# Side-chain edits in a minibinder against a PhnB-like protein

The starting design is a 72-residue helical minibinder that lies against a PhnB-like domain-containing protein, mainly through its second helix.

Target sequence: MKIVTSLSFPGTCREAFDFYARALGGRITTTLTYGEAPPEMPVPDQIRDWLMHCWLEVGDQALMGSDMHPDYTPDMHRPKDGFDVTLHAADVDEGRRLFEALADGGEVRMPFAESFWSPGFGGLTDRFGVPWMVNVVAGPDWKPAHERASEA

Starting design: DDDDDDDDEEEKAALKARLMKKFAKVLDKYLENNFGGMPEDERAGVSASMMSRFSNVLDYLLDNDPDAFLDL

Folding the sequences together gives this model.
Amino acid sequence: MKIVTSLSFPGTCREAFDFYARALGGRITTTLTYGEAPPEMPVPDQIRDWLMHCWLEVGDQALMGSDMHPDYTPDMHRPKDGFDVTLHAADVDEGRRLFEALADGGEVRMPFAESFWSPGFGGLTDRFGVPWMVNVVAGPDWKPAHERASEA
Amino acid sequence: DDDDDDDDEEEKAALKARLMKKFAKVLDKYLENNFGGMPEDERAGVSASMMSRFSNVLDYLLDNDPDAFLDL
């Protein structure tokens, strides 16, 4: 069994997934437009060039994306709520790079910073409305700043 | 039988189900022809996306252009 997040967009899936490929260091391996679908599927002309499917590989993980016209499913593209896509970065430099890349054109909900419990943590909603958290995985010897300051 | 909204919704649902079955029958062949070298997990993802998006497109078309399906 594998978990793969599938994200929906109102015609902006190609732009969003190009952005994620750059930000995450991934590769888009598959796209399918509505116009490329089998002729048995009647497709409105206005969405023929929109993505019916997009697959982004990031290491051994993936994201799925697609477009749906807002008039077809008016509630599908409301602000997403009750979840985040969380990235666990290996170090602070990677975590900050990921956070700043994803936050470009979006909204920072919690600035990326060291906290009592993490070397780096932040939350954002990107320019396409997808909520993210970026966390740095603490090494076994990591201590929060107040413990390091008392020892220095 | 022309003006009964409840019967119309049942007919639309039955037509949609028939169209979705027809599409599913051709989908595996289509994916083999166009995405045949794809890992099985990724191919399953394409299949899921196509079926889900087609379902939404059909909902819209059946409500807004039902004459497109008179031959079915």

Helix 2 crosses the target strands bearing Thr29, Leu32, Met52, His53 and Trp55, and continues toward target Met68 and Tyr72. Binder helices 1 and 3 join it around the target loop running from Ala37 to Pro44. All structures and outcomes here are computed, with each verdict coming from a prediction and none from an assay. Every variant is built on the current lead, the best design up to that point, and compared with it.

## 1. Tyr30→Phe

Tyr30→Phe, in binder helix 1, is predicted to strengthen binding. The tyrosine hydrogen-bonds to the backbone of target Glu36 and rests on target Pro38. Phenylalanine gives up that bond, keeps the proline and adds target Leu32, suggesting that nonpolar burial is worth more here than the hydroxyl. This variant becomes the current lead.

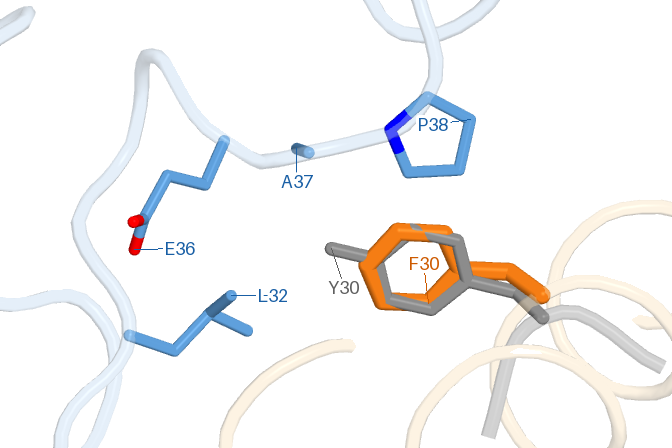
Tyr30→Phe beside target Leu32, Glu36 and Pro38, with the old side chain gray, the new one orange and target residues blue. In every panel, a dashed line is a polar contact in that particular model; the text counts only contacts that most of the models share.

## 2. Met50→Ile, Tyr60→Arg, Leu61→Phe

These three helix 2 edits underperform in silico. Ile50 keeps target Met52 and adds His53, but misses target Leu32 and Met41, which the longer methionine reaches. Arg60 stays against target Tyr72, and Phe61 covers more of the target loop. Binder Glu42 and Ser49 lose hydrogen bonds to target Thr29 and His53, respectively. Poorer packing along the strands may be responsible.

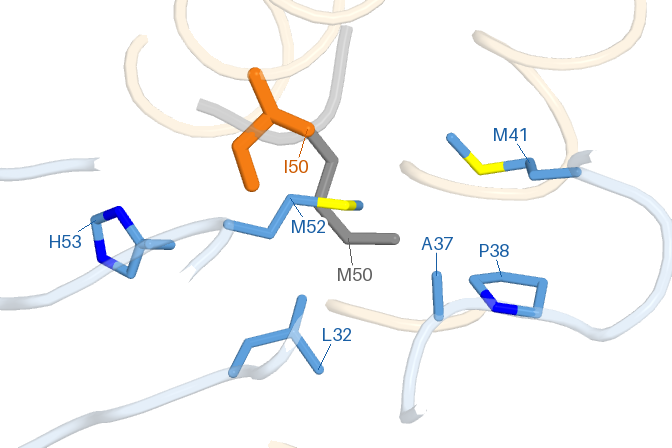
Met50→Ile among target Leu32, Met41, Met52 and His53.

## 3. Lys25→Pro

Lys25→Pro leaves predicted binding essentially unchanged. Neither residue holds a lasting contact with the target from this helix 1 position, although binder Met50 slips off target Met41. Proline usually strains a helix, but no clear cost appears, and the current lead stays.

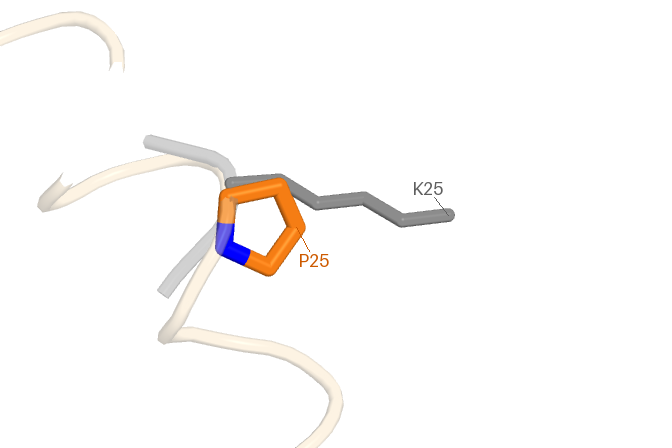
Lys25→Pro, with no target residue near enough to draw.

## 4. Met38→Ile, Arg53→Ile, Val57→Tyr

This combination is predicted to destabilize the complex. In the loop before helix 2, Ile38 only grazes target Thr30. Ile53 retains packing with target Tyr34, Met52 and Met68 but cannot replace the arginine's hydrogen bond to target Ser66. Tyr57 trades target Pro44 for Pro42 and Tyr72. The missing polar bond is one plausible cause.

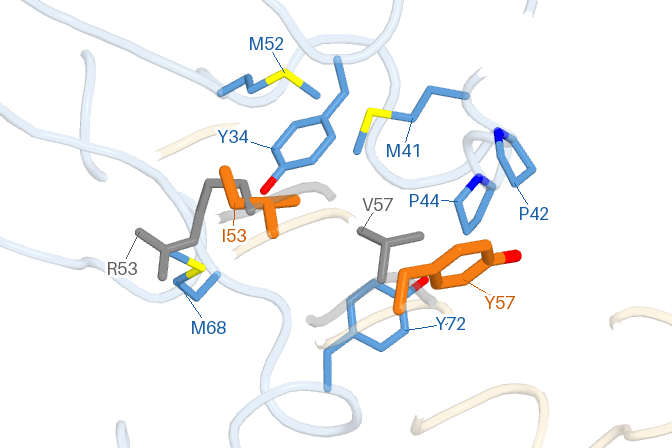
Arg53→Ile and Val57→Tyr near target Tyr34, Pro44, Met52 and Tyr72.

## 5. Ser49→Trp, Arg53→His, Phe69→Met

The calculation strongly disfavors this variant. It cannot be placed reliably, so its contacts are unknown. In the current lead, Ser49 and Arg53 hydrogen-bond to target His53 and Ser66, respectively, while Phe69 in helix 3 meets target Pro42. Tryptophan may be too bulky for the serine's place against the strands.

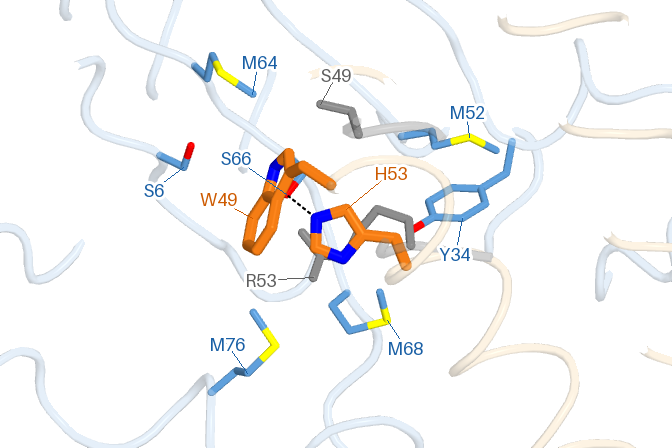
Arg53→His and Ser49→Trp near target Tyr34, Met52, Met64 and Ser66.

## 6. Arg53→Trp, Asn56→Ala, Val57→Leu

Together, these edits are predicted to weaken binding sharply. Of the arginine's target partners, Trp53 keeps only Met68. Ala56 loses target Met68, while Leu57 adds target Tyr72. The binder settles differently, and its Asp41 loses a salt bridge to target Lys2. A large, rigid ring at position 53 may fit poorly.

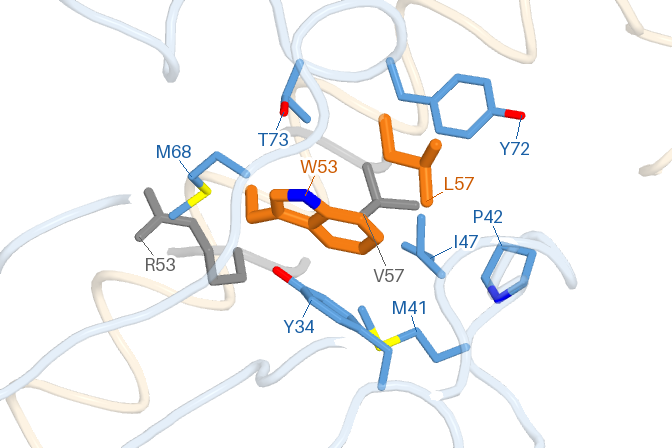
Arg53→Trp and Val57→Leu near target Tyr34, Met68 and Tyr72.

## 7. Gly45→Ser, Tyr60→Pro, Leu61→Met

This variant underperforms by a wide margin in silico. Gly45 skims target His53, Trp55 and Met64, whereas serine makes no persistent contact. Pro60 still meets target Tyr72, and Met61 adds target Pro44. These local changes explain little, but proline may distort the main binding helix, and binder Glu42 loses its bond to target Thr29.

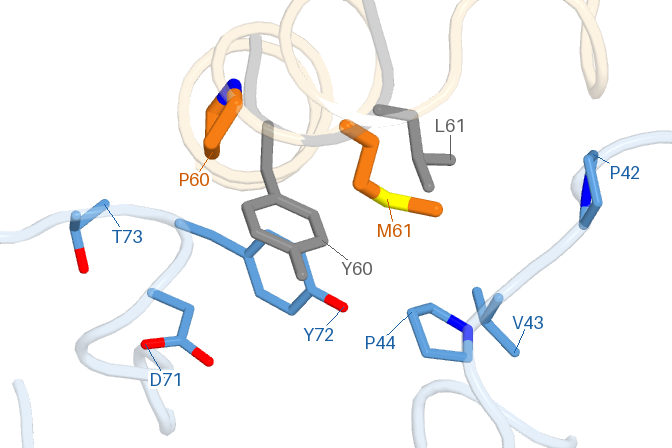
Leu61→Met and Tyr60→Pro near target Pro42, Pro44 and Tyr72.

## 8. Met38→Asn, Met50→Leu, Leu61→Met

A large destabilization of the complex is predicted for this set. Asn38 hardly reaches target Thr30, and Leu50 keeps only target Met52, losing Leu32 and Met41. New target contacts from binder Met61 and Phe54 do not compensate. As with isoleucine, a branched residue at position 50 seems to lack methionine's reach.

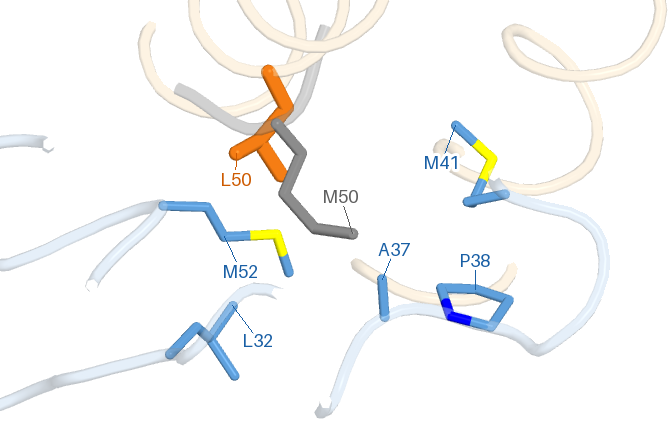
Met50→Leu among target Leu32, Met41 and Met52.

## 9. Glu42→Phe, Asn56→Asp, Tyr60→Lys

These edits are heavily disfavored by the calculation. No trustworthy arrangement of the complex emerges. Phenylalanine cannot make the glutamate's hydrogen bonds to target Thr29 and Thr30, aspartate would bring charge beside target Met68, and lysine removes the ring that meets target Tyr72. Any of these could contribute.

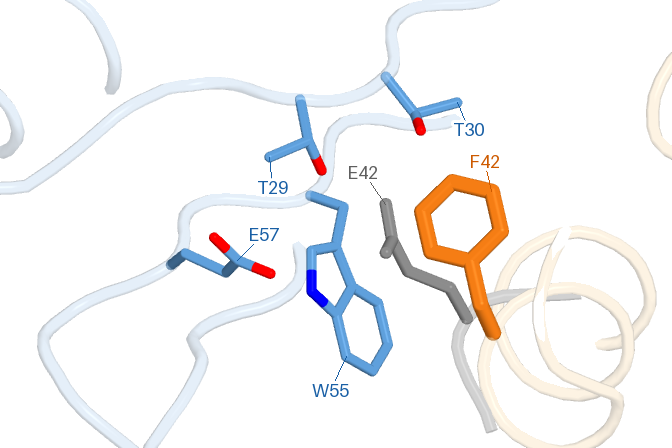
Glu42→Phe, overlaid on the earlier design's pose, near target Thr29, Thr30, Trp55 and Glu57.

## 10. Glu42→Gln, Val46→Leu, Asn56→Ile

This trio is predicted to stabilize the complex. Glu42 sits close to the like-charged target Glu57. Neutral glutamine hydrogen-bonds to that residue instead, keeping the bond to target Thr29 but not Thr30. Leu46 extends from target His53 to Leu32, and Ile56 adds target Tyr72 to Met68 and Thr73. Relieved repulsion and fuller nonpolar packing may both help. All three edits enter the current lead.

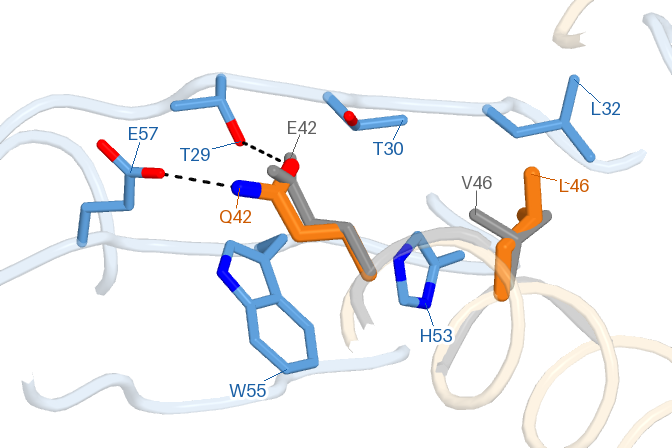
Glu42→Gln and Val46→Leu near target Thr29, Leu32, His53 and Glu57.

## 11. Val26→Ile

Val26→Ile performs on a par with the current lead in silico. Both side chains lie against target Pro38 and Glu40, so the extra carbon finds no new partner. Neighboring binder Leu27 gains target Pro38 and Met41 without evident benefit, and valine is retained.

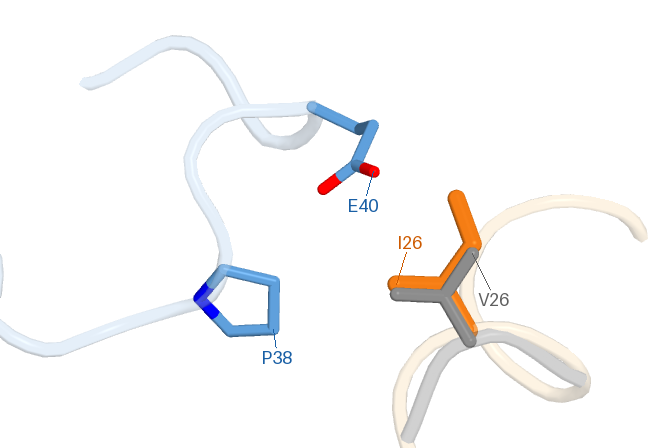
Val26→Ile beside target Pro38 and Glu40.

## 12. Phe30→Trp, Leu46→Gly, Leu72→Phe

Predicted binding is much weaker with these edits. Trp30 preserves the contacts with target Leu32 and Pro38, and the terminal Phe72 newly reaches target Glu40. Gly46 loses both target Leu32 and His53, and binder Ser49 loses its bond to the latter. Glycine likely leaves a gap and loosens helix 2.

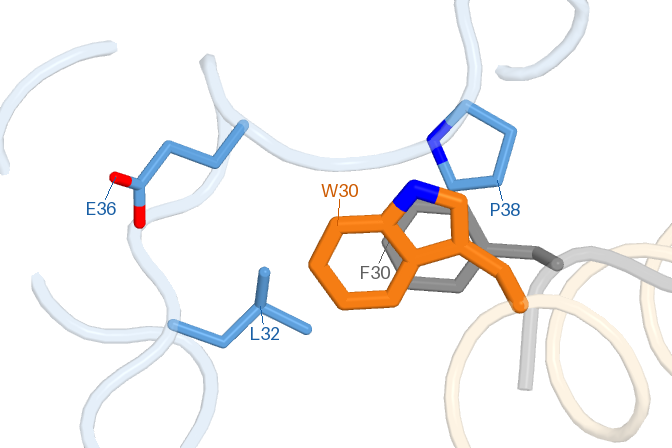
Phe30→Trp near target Leu32, Glu36 and Pro38.

## 13. Phe30→Tyr, Leu46→Glu, Tyr60→Gln

This variant falls far behind the current lead in silico. Tyr30 keeps target Leu32 but loses Pro38, Gln60 remains by target Tyr72, and the binder moves on the target. Glu46 hydrogen-bonds to target His53 and meets Trp55 but abandons Leu32. Charge may be unwelcome on this nonpolar patch, though the variant also undoes a favorable edit at position 30.

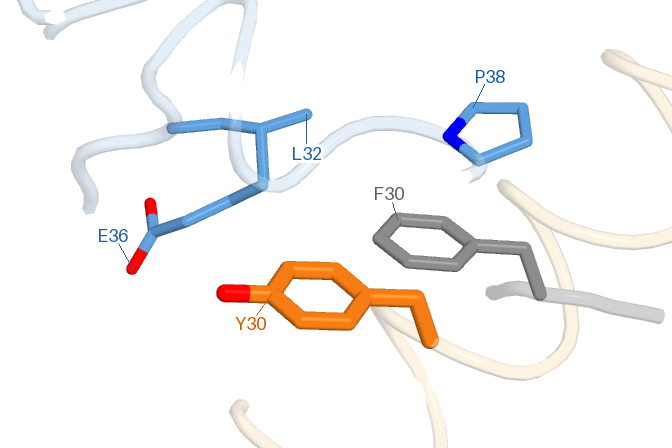
Phe30→Tyr near target Leu32, Glu36 and Pro38.

## 14. Ala24→Lys

The calculation is indifferent to Ala24→Lys. Neither side chain engages the target from this helix 1 position. Contacts elsewhere come and go, including loss of the salt bridge from binder Asp41 to target Lys2, with no clear net effect. The edit is not kept.

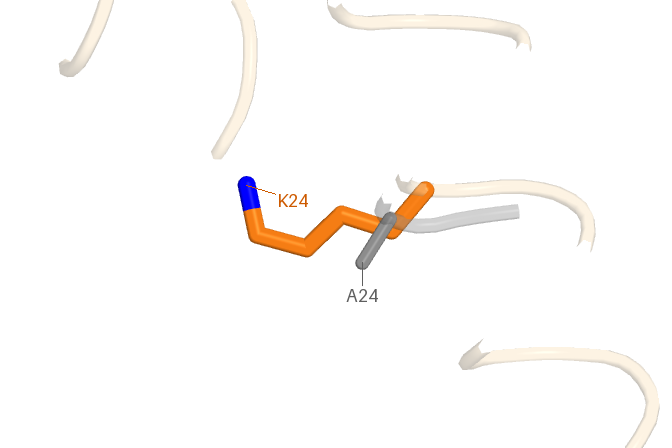
Ala24→Lys, with no target residue within drawing range.

## 15. Asp41→Glu, Arg53→Asn, Phe54→Met

These helix 2 edits outperform the current lead in silico. The longer Glu41 keeps the salt bridge to target Lys2 and also lies against target Trp55. Asn53 preserves the hydrogen bond to target Ser66 and adds one to the backbone of target Met52, suggesting that a compact polar group suits this site. Flexible Met54 holds target Met41 and Pro42 while reaching Met52. All three are carried forward, their separate contributions unresolved.

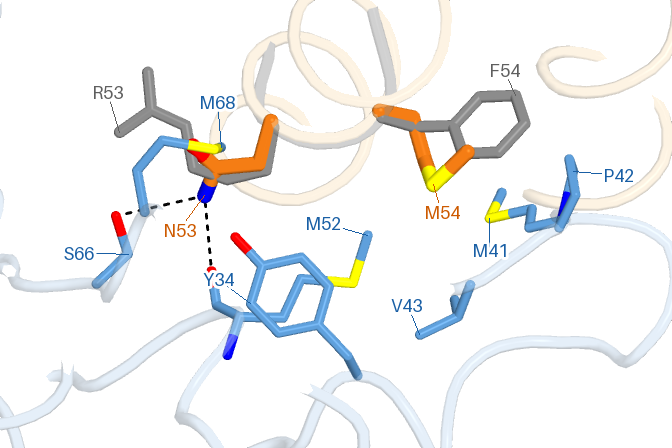
Arg53→Asn and Phe54→Met among target Tyr34, Met41, Pro42, Met52 and Ser66.

## 16. Phe23→Tyr, Met38→Leu, Gly45→Ala

This set neither stabilizes nor destabilizes the predicted complex appreciably. Tyr23 meets target Glu40, Met41 and Pro42 just as phenylalanine does. Ala45 gains packing with target Trp55 and Met64, Leu38 draws back from target Thr30, and binder Met50 and Met54 each lose a methionine partner on the target. Gains and losses may cancel, and none of the edits is kept.

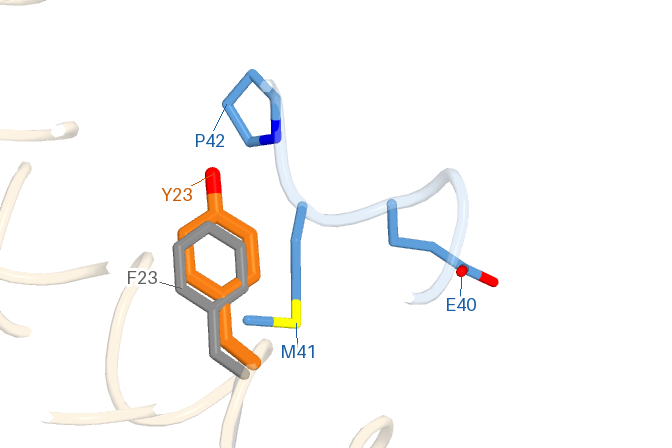
Phe23→Tyr beside target Glu40, Met41 and Pro42.

## 17. Met38→Asn, Ser49→Met, Leu58→Phe

These edits are predicted to weaken binding greatly. Met49 spreads across target Met64, Gly65 and Ser66 but forfeits the hydrogen bond to target His53. Asn38 has only slight contact with target Thr30, Phe58 loosens the leucine's hold on target Pro42, and binder Phe23 loses target Glu40 and Pro42. Like tryptophan, methionine may be too large at position 49.

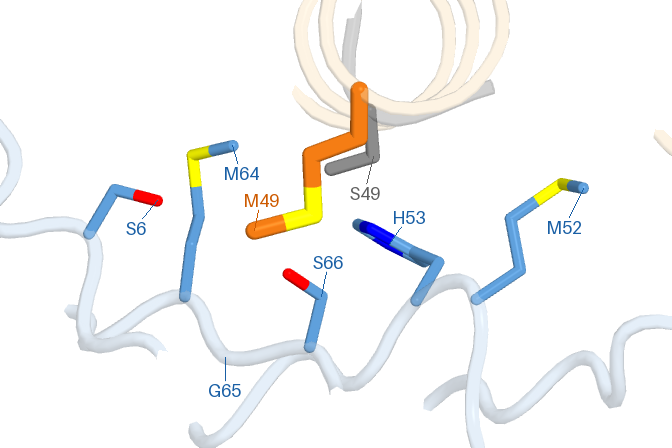
Ser49→Met near target His53, Met64, Gly65 and Ser66.

## 18. Met38→Leu

Alone, Met38→Leu makes no appreciable difference to predicted binding. Leucine only brushes target Thr30, where methionine sits firmly, so that contact appears dispensable. Methionine stays in the current lead.

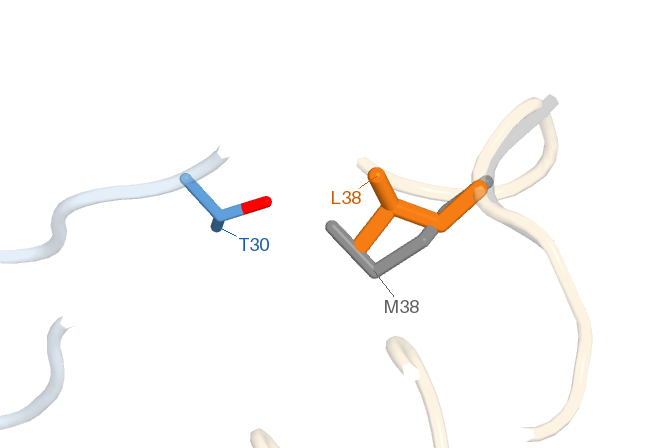
Met38→Leu beside target Thr30.

## The final design and the target's preferences

The best design is variant 15, which carries Tyr30→Phe, Asp41→Glu, Glu42→Gln, Val46→Leu, Arg53→Asn, Phe54→Met and Asn56→Ile. It far outperforms the starting design in silico, and its interface is predicted with confidence.

Final design: DDDDDDDDEEEKAALKARLMKKFAKVLDKFLENNFGGMPEEQRAGLSASMMSNMSIVLDYLLDNDPDAFLDL

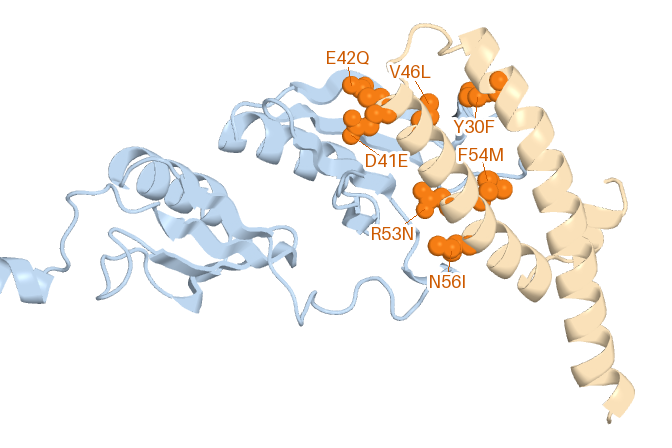
The final complex, with the target pale blue, the binder pale orange and side chains that differ from the start as orange spheres.

The predictions favor an intact helix 2 with nonpolar cover for the target's exposed hydrophobic residues. Binder Phe30, Leu46 and Met50 gather around target Leu32. Binder Phe23, Met54, Leu58, Leu61 and Phe69 surround target Pro42, while binder Ile56, Val57 and Tyr60 meet target Tyr72.

Among the polar positions, they favor an acid at binder position 41 for target Lys2 and a neutral amide at 42 beside target Glu57. A small hydrogen-bonding residue appears to suit binder position 49 against target His53, and asparagine suits 53 against target Ser66 and the Met52 backbone. Binder positions 24 and 25 tolerate the changes tried, as do 26 and 38 with similar nonpolar residues.

The disfavored variants point to avoiding bulk at binder position 49, rings at 42, rings or a purely nonpolar residue at 53, glycine or charge at 46, branched replacements for Met50, and proline in helix 2. These cautions, like every favored edit except Tyr30→Phe, are inferred from edits made in groups.